Scientist: A lone tryptophan marks this binding site, on a helix beside a stretch of strands and loops. The target is a bacterial ABM domain-containing protein, or possibly one domain of it, and the binder is a helical minibinder of 83 residues.

The target sequence is: MPITRFIYITIDPADVDKAVDIWKKECGPLMIQQKGCISERLLRSRDAHEFISCSEWDSEADIEMYAHSDAHAEIVRHTRRLKGAKAEVKLYEAVT

The starting design is: SEEEEARRLIRKMEAYMRRLKYWYFMNPDASPELRAAVMALIRLARASIRLYERAGPEERRALIEVFEELLPRLEELLEEAER

The two are predicted to dock like this:
């Protein structure tokens, strides 16, 4: 069952450009190369200092393998450079 | 053997798919038509591989022919994307 994974990211306004750069250069490329990752997009809110990482995955099992991978650990290391950033992960399956 | 050939084709398709997924991520402003074609082919190749993993012998033989047709399409799209 394909799963859509949303990461809801709130960031300090002063760090917006830095966060985008880190994601484009470091985090996104690692994520999309993982087994089971079909796609990744970073979405910016038009009204708030929020981002959504929207990715599609073959299965929840693939997400779990990714969560325990060296690639995930590397992504976490890069995002810790963003002082004060908050992230919440939610998983969804399509109903249509 | 047919199984060895299928695994070889799958590995090549997966390599092309990874490069196309990277390109897709990095190029949100590229041609909408090219982006749509790339994602459609990635999804088709993915689906065919997953079907192969669950298939019986006759279906696997047919899916190998599908892999042989998909590979050059993946390569052509990658060449156009990286142009």
């Amino acid at each position: 069952m394909p799963i859509t994974r949303f990461i809801y990211i709130t960031i300090d306004p002063a760090d917006v450009d830095k966060a985008v750069d880190i994601w484009k250069k470091e985090c996104g490329p690692l994520m999309i190369q993982q087994k089971g990752c079909i796609s990744e997009r970073l979405l910016r809110s038009r009204d708030a200092h929020e981002f959504i990482s929207c990715s599609e995955w073959d299965s929840e099992a693939d997400i779990e393998m990714y969560a325990h991978s060296d690639a995930h650990a590397e992504i976490v290391r890069h995002t810790r450079r963003l002082k004060g950033a908050k992230a919440e992960v939610k998983l969804y399956e399509a109903v249509t | 053997s047919e199984e060895e050939e299928a695994r070889r084709l799958i590995r090549k398709m997966e390599a092309y798919m990874r490069r196309l997924k990277y390109w897709y991520f990095m190029n949100p402003d590229a041609s909408p038509e090219l982006r749509a074609a790339v994602m459609a082919l990635i999804r088709l190749a993915r689906a065919s591989i997953r079907l192969y993993e669950r298939a019986g012998p006759e279906e696997r033989r047919a899916l190998i022919e599908v892999f042989e047709e998909l590979l050059p399409r993946l390569e052509e799209l990658l060449e156009e994307a990286e142009r």

How should I read the results?

Colleague: The structures, and whether each change helps or hurts binding, are computed predictions that no measurement has confirmed. Each step is made on the running best and compared with it.

Scientist: What does Arg46His, in the binder's second helix, do?

Colleague: It gives a better predicted binder and becomes the running best. Arginine lies against target Ile38 and forms a salt bridge with target Asp58. Histidine rests against that aspartate and hydrogen-bonds to it instead. A compact polar ring may suit this loop better than a long charged chain.

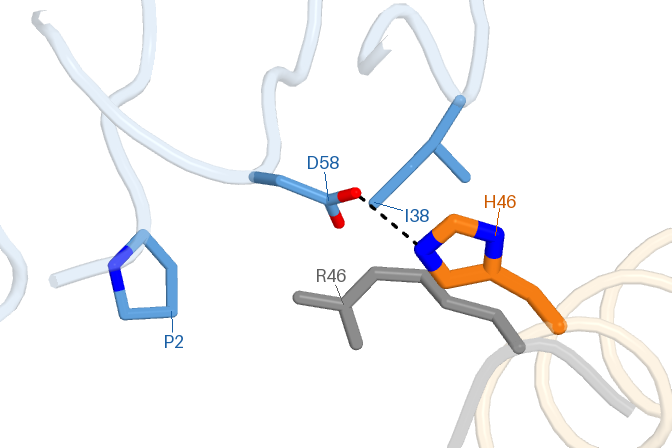
Arg46His is shown with the old side chain in gray, the new one in orange, and target Pro2, Ile38 and Asp58 in blue. In every panel, a dashed line is a polar contact in that particular model; the text counts only contacts that most of the models share.

Scientist: And Lys21Gln, in the first helix?

Colleague: Computed binding stays about level, so lysine remains. Both side chains hydrogen-bond to the backbone of target Cys37, and glutamine trades packing against target Ile38 for a bond to its backbone. Binder Phe25 shifts from target Trp23 to Leu42, and binder Met39 loses target Ser39. The gains and losses may cancel.

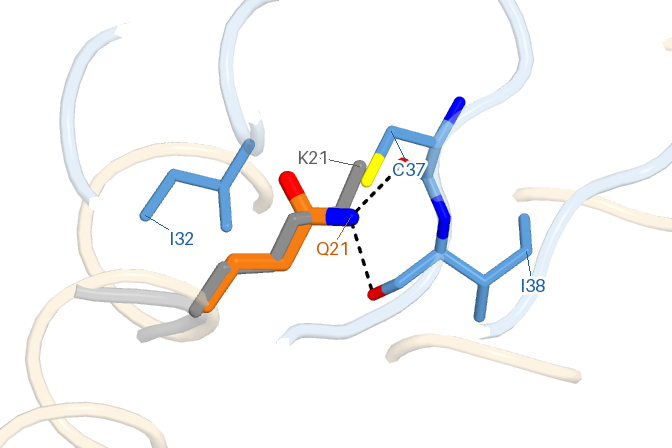
Lys21Gln is shown with target Ile32, Cys37 and Ile38.

Scientist: What about Ser31Asp, in a binder loop?

Colleague: The modelled interaction gets stronger, and the change is carried forward. Neither residue has a steady contact with the target, so any effect is presumably indirect. Binder Arg50 gains contact with target Pro2 and Asp58, while binder Met26 leaves target Lys24, but these shifts don't establish a cause.

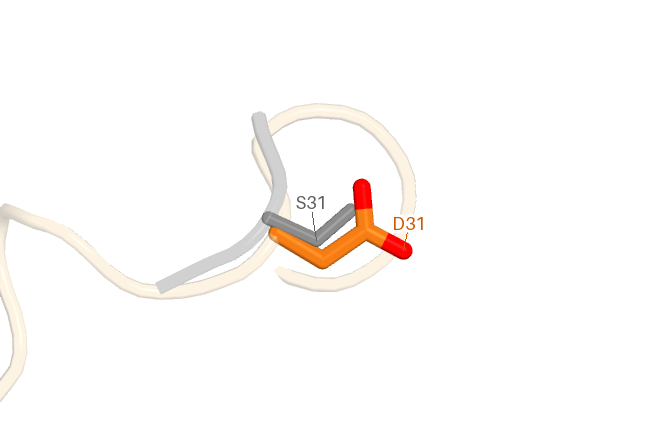
Ser31Asp is shown with the old binder laid onto the new pose and no target residue near enough to draw.

Scientist: Starting from Arg46His+Ser31Asp, how does Arg18Asn in the first helix fare?

Colleague: It is a far poorer predicted binder. Arginine lies against target Gln33, whereas asparagine only grazes that residue and Ile32, which suggests that reach matters. Binder Arg50 also loses target Pro2. Binder Lys21 gains a backbone bond to target Ile32, and binder Phe25 meets target Leu42, without making up the difference.

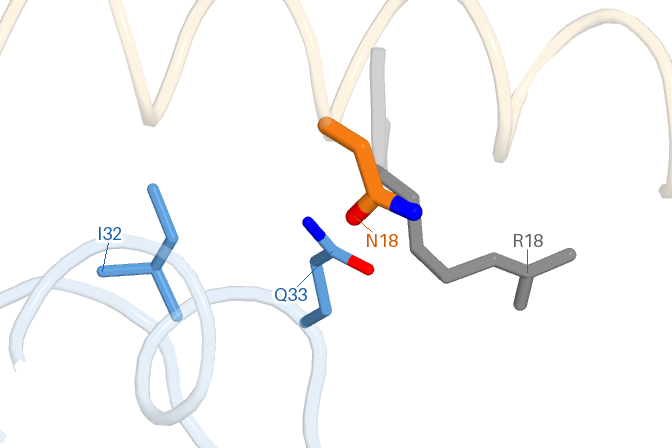
Arg18Asn is shown with target Ile32 and Gln33.

Scientist: What happens with Ile42Lys, in the second helix?

Colleague: Computed binding goes down sharply. Isoleucine only brushes target Ile38, and the lysine variant cannot be placed reliably on the target. A charge beside that hydrophobic side chain could be costly, because lysine gives up water reluctantly, but that is an inference.

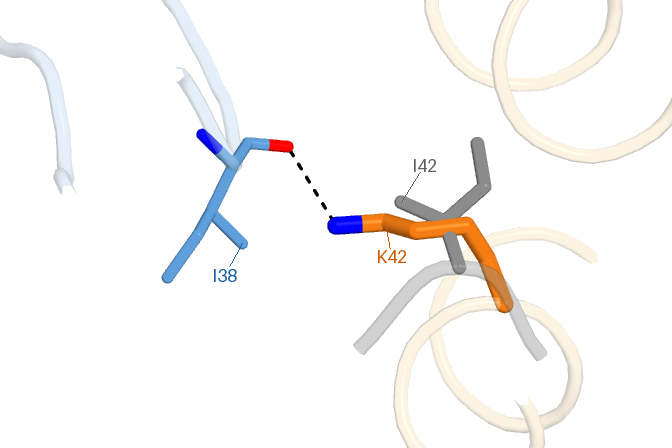
Ile42Lys is shown with target Ile38.

Scientist: And Phe25Leu, back in the first helix?

Colleague: Predicted binding is essentially unchanged, and phenylalanine stays. Its ring spans target Lys24, Gly28, Pro29 and Glu40, while leucine keeps only Gly28 and Pro29. Glycine leaves room on a helix surface, and covering that spot with a hydrophobic group may be what counts.

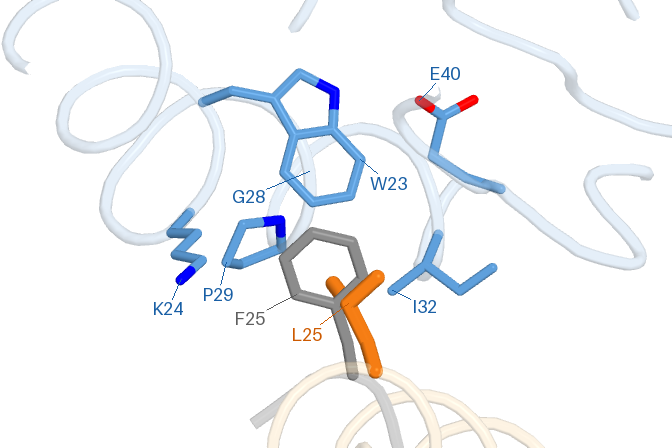
Phe25Leu is shown with target Trp23, Lys24, Gly28, Pro29, Ile32 and Glu40.

Scientist: What does Lys21Arg do?

Colleague: The modelled interaction gets much weaker. Here lysine lies along target Ile32 and bonds to the backbone of target Cys37. Arginine replaces both with packing against target Ile38, and binder Arg50 loses target Pro2. Positive charge alone seems insufficient, and the broad guanidinium group may fit poorly against this backbone.

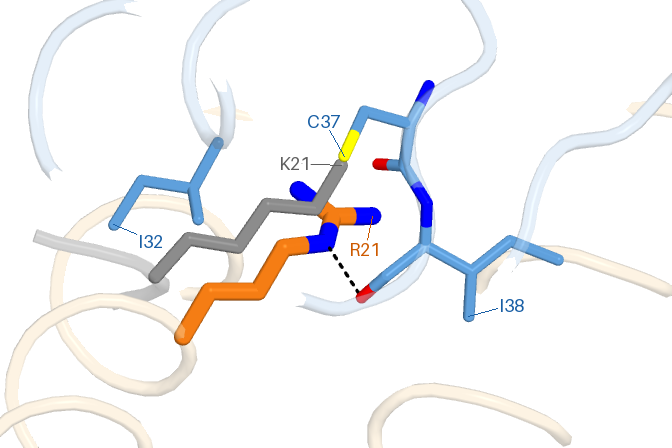
Lys21Arg is shown with target Ile32, Cys37 and Ile38.

Scientist: How about Arg43Leu, in the second helix?

Colleague: That makes a much poorer predicted binder. Arginine forms a salt bridge with Glu56 on a target strand, and with leucine there is no dependable bound arrangement. Leucine cannot pair with a carboxylate, so losing the bridge is a likely cause.

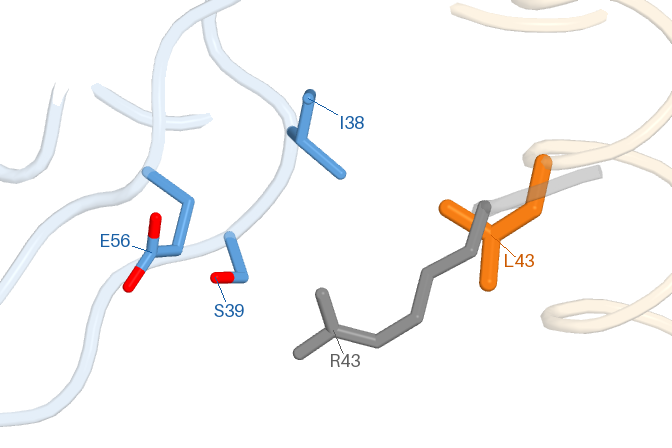
Arg43Leu is shown with target Ile38, Ser39 and Glu56.

Scientist: What does His46Arg do now that binder Asp31 is present?

Colleague: Computed binding drops steeply. Histidine now nestles against target Gly36, Ile38 and Asp58, hydrogen-bonding to the aspartate. Arginine restores the salt bridge but misses the glycine. Binder Phe25, Met39 and Arg50 also lose target Pro29, Ser39 and Pro2, respectively, so the longer chain may disturb how the binder sits.

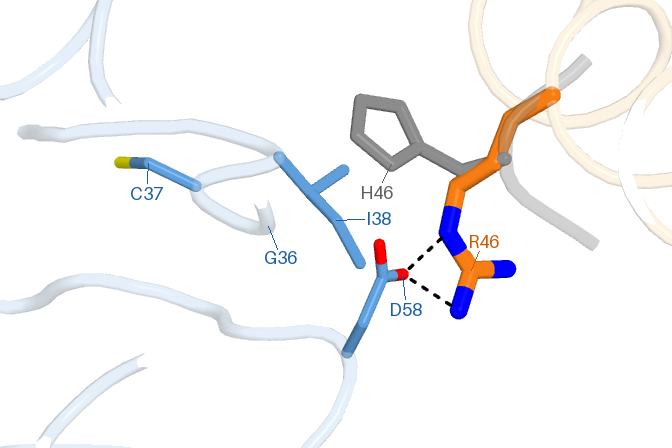
His46Arg is shown with target Gly36, Cys37, Ile38 and Asp58.

Scientist: And the step with Ile42Tyr?

Colleague: It yields a far weaker modelled interaction. Tyrosine meets target Ile38 more fully than isoleucine does, and binder Lys21 gains a backbone bond to target Ile32. However, binder Phe25, Met39 and Arg50 part from target Lys24, Ser39 and Pro2, respectively. The large ring may make its contact at its neighbours' expense.

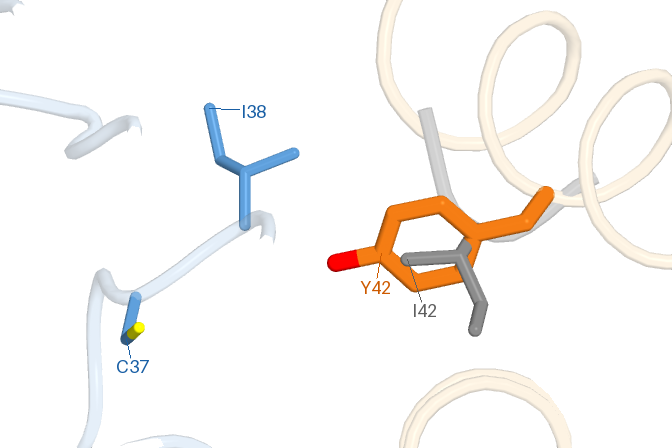
Ile42Tyr is shown with target Cys37 and Ile38.

Scientist: What comes of His46Thr?

Colleague: Computed binding goes down. Threonine keeps contact with target Ile38 but loses Gly36 and Asp58, including the hydrogen bond, and binder Arg50 leaves target Pro2. A hydroxyl can donate a bond, but this side chain is probably too short to reach the aspartate.

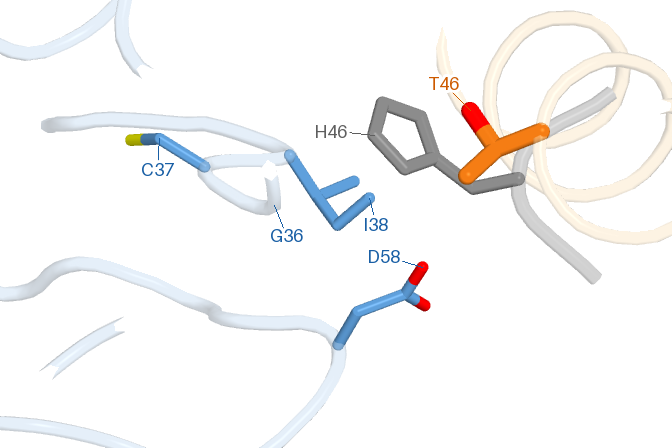
His46Thr is shown with target Gly36, Cys37, Ile38 and Asp58.

Scientist: And Glu14Leu, in the first helix?

Colleague: The modelled interaction holds about steady, and the change is not kept. Neither residue engages the target consistently. Binder Arg50 loses target Pro2 here too, which suggests that this contact does not explain the earlier declines.

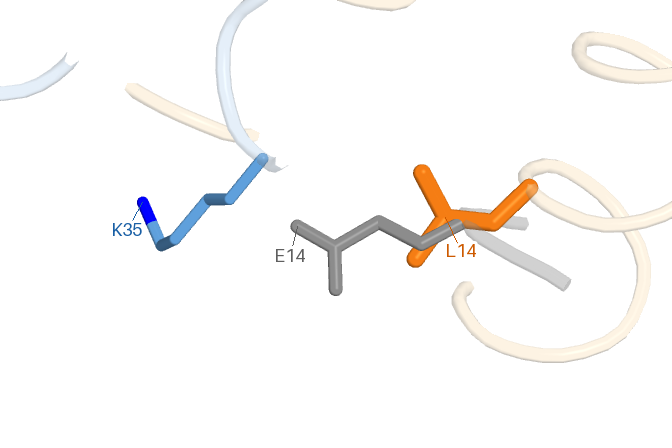
Glu14Leu is shown with target Lys35.

Scientist: How does His46Glu fare?

Colleague: It is a far poorer predicted binder. Histidine's fit against the target loop gives way to a complex too uncertain to read contacts from. Glutamate would bring a negative charge near target Asp58, so repulsion is a plausible reason.

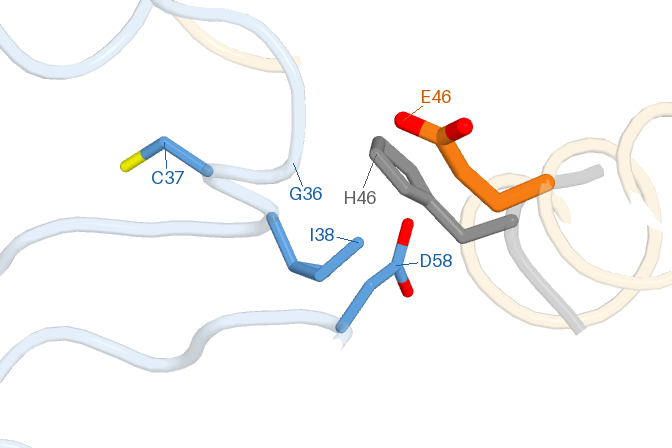
His46Glu is shown with target Gly36, Cys37, Ile38 and Asp58.

Scientist: What about His46Phe?

Colleague: The modelled interaction gets weaker. Phenylalanine covers target Gly36, Ile38 and Asp58 as histidine does and adds Cys37, while binder Lys21 gains a backbone bond to target Ile32. But this ring cannot hydrogen-bond to the aspartate. Histidine's advantage seems to lie in combining a ring's shape with a polar nitrogen.

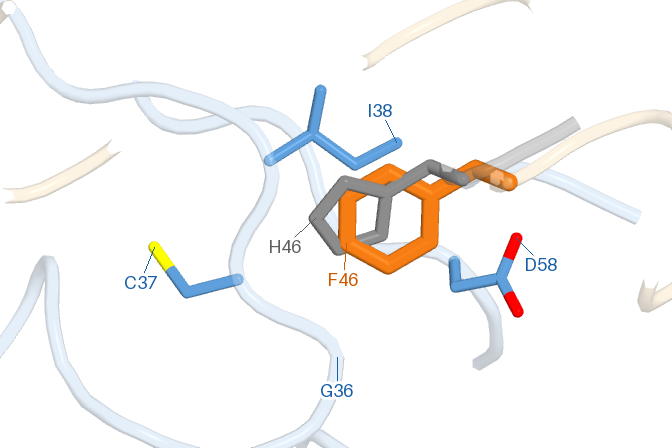
His46Phe is shown with target Gly36, Cys37, Ile38 and Asp58.

Scientist: What follows from Lys21Glu?

Colleague: Computed binding falls a long way, and the variant has no trustworthy placement. Lysine donates a hydrogen bond to the backbone of target Cys37. A carboxylate cannot do that, and it might also be repelled by target Glu40.

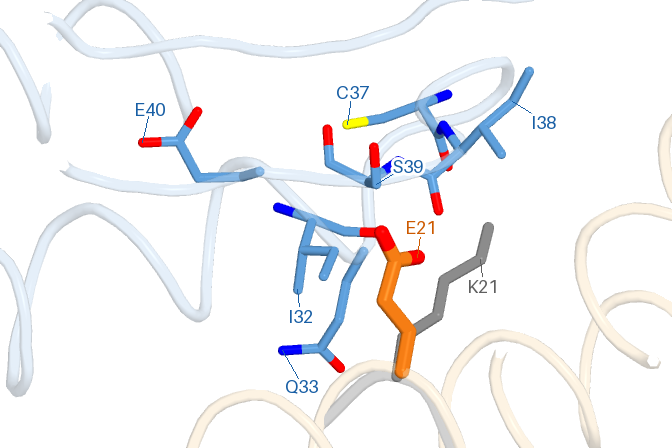
Lys21Glu is shown laid onto the earlier design's pose, with target Ile32, Gln33, Cys37, Ile38, Ser39 and Glu40.

Scientist: And Lys21His?

Colleague: This too is a much poorer predicted binder, and its position on the target is uncertain. Histidine can donate a hydrogen bond, but its short, stiff side chain may not follow lysine past target Ile32 to Cys37. Together, the variants suggest a need for a slender, flexible donor.

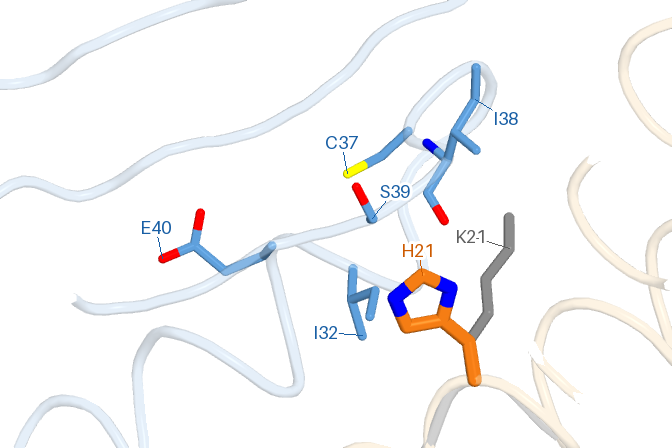
Lys21His is shown laid onto the earlier design's pose, with target Ile32, Cys37, Ile38, Ser39 and Glu40.

Scientist: What does Met39Leu, in the second helix, do?

Colleague: Computed binding goes up, making this the running best. Methionine rests against target Ser39, while leucine only skims that residue and Ile38. Around it, binder Tyr24, Met26 and Ile42 gain contact with target Ser39, Lys24 and Ile38, respectively, though binder Arg50 loses target Pro2. The shorter side chain may let both helices settle closer.

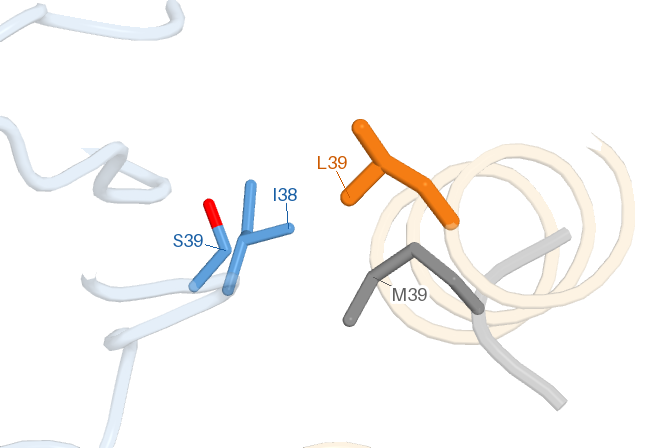
Met39Leu is shown with target Ile38 and Ser39.

Scientist: With binder Leu39 in place, what does His46Arg do?

Colleague: The modelled interaction again gets much weaker. Arginine contacts target Ile38 and forms its salt bridge with Asp58, but lacks histidine's contact with target Gly36. Binder Ile42 and Arg50 lose target Ile38 and Asp58, respectively. The charge pair apparently cannot offset the poorer fit.

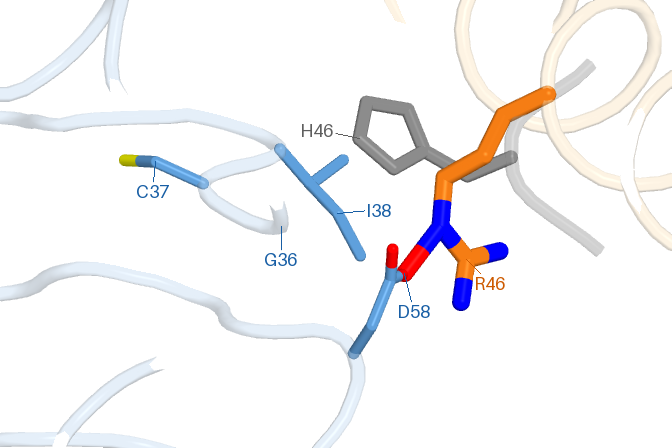
His46Arg is shown with target Gly36, Cys37, Ile38 and Asp58.

Scientist: And Arg18Gln?

Colleague: It gives a poorer predicted binder. Arginine now has only glancing contact with target Ile32 and Gln33, while glutamine bonds to the backbone of that isoleucine. Yet binder Ile42 loses target Ile38, and binder His46 loses target Gly36. Those losses may outweigh the new bond.

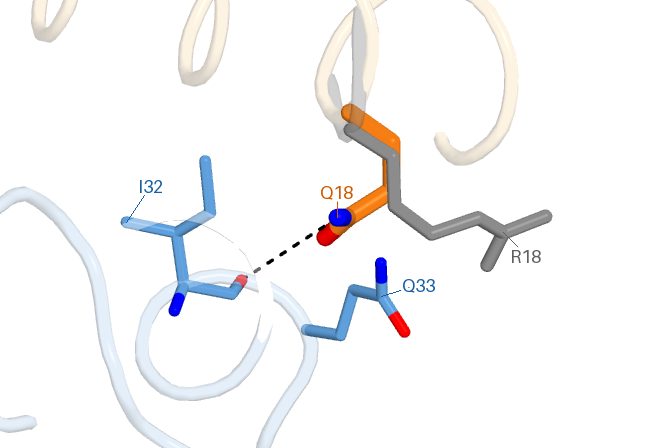
Arg18Gln is shown with target Ile32 and Gln33.

Scientist: Which design comes out best overall?

Colleague: It is Arg46His+Ser31Asp+Met39Leu, a far better predicted binder than the start, with a confidently modelled interface.

Its sequence is: SEEEEARRLIRKMEAYMRRLKYWYFMNPDADPELRAAVLALIRLAHASIRLYERAGPEERRALIEVFEELLPRLEELLEEAER

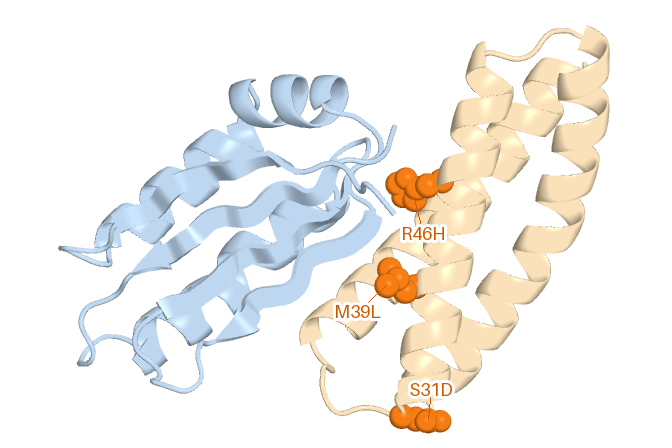
The final complex is shown with the target in pale blue, the binder in pale orange, and the side chains from Arg46His+Ser31Asp+Met39Leu as orange spheres.

Scientist: So what does this target want from a binder?

Colleague: On the binder's first helix, the predictions favor a slender donor at position 21 for the backbone of target Cys37: lysine or glutamine, rather than arginine, histidine or glutamate. Phenylalanine or leucine at 25 covers the target helix around Gly28, with the unvaried binder Tyr22 and Met26 alongside. At 18, arginine is preferred over either amide.

On the second helix, they favor histidine at 46 for target Asp58, arginine at 43 for target Glu56, and compact hydrophobic residues, leucine at 39 and isoleucine at 42, near target Ile38. Aspartate at binder loop position 31 also helps computed binding, for unclear reasons. The predictions argue against lysine or tyrosine at 42, leucine at 43 and every alternative tried at 46, especially the charged ones, and against gaining one contact at the cost of the surrounding fit.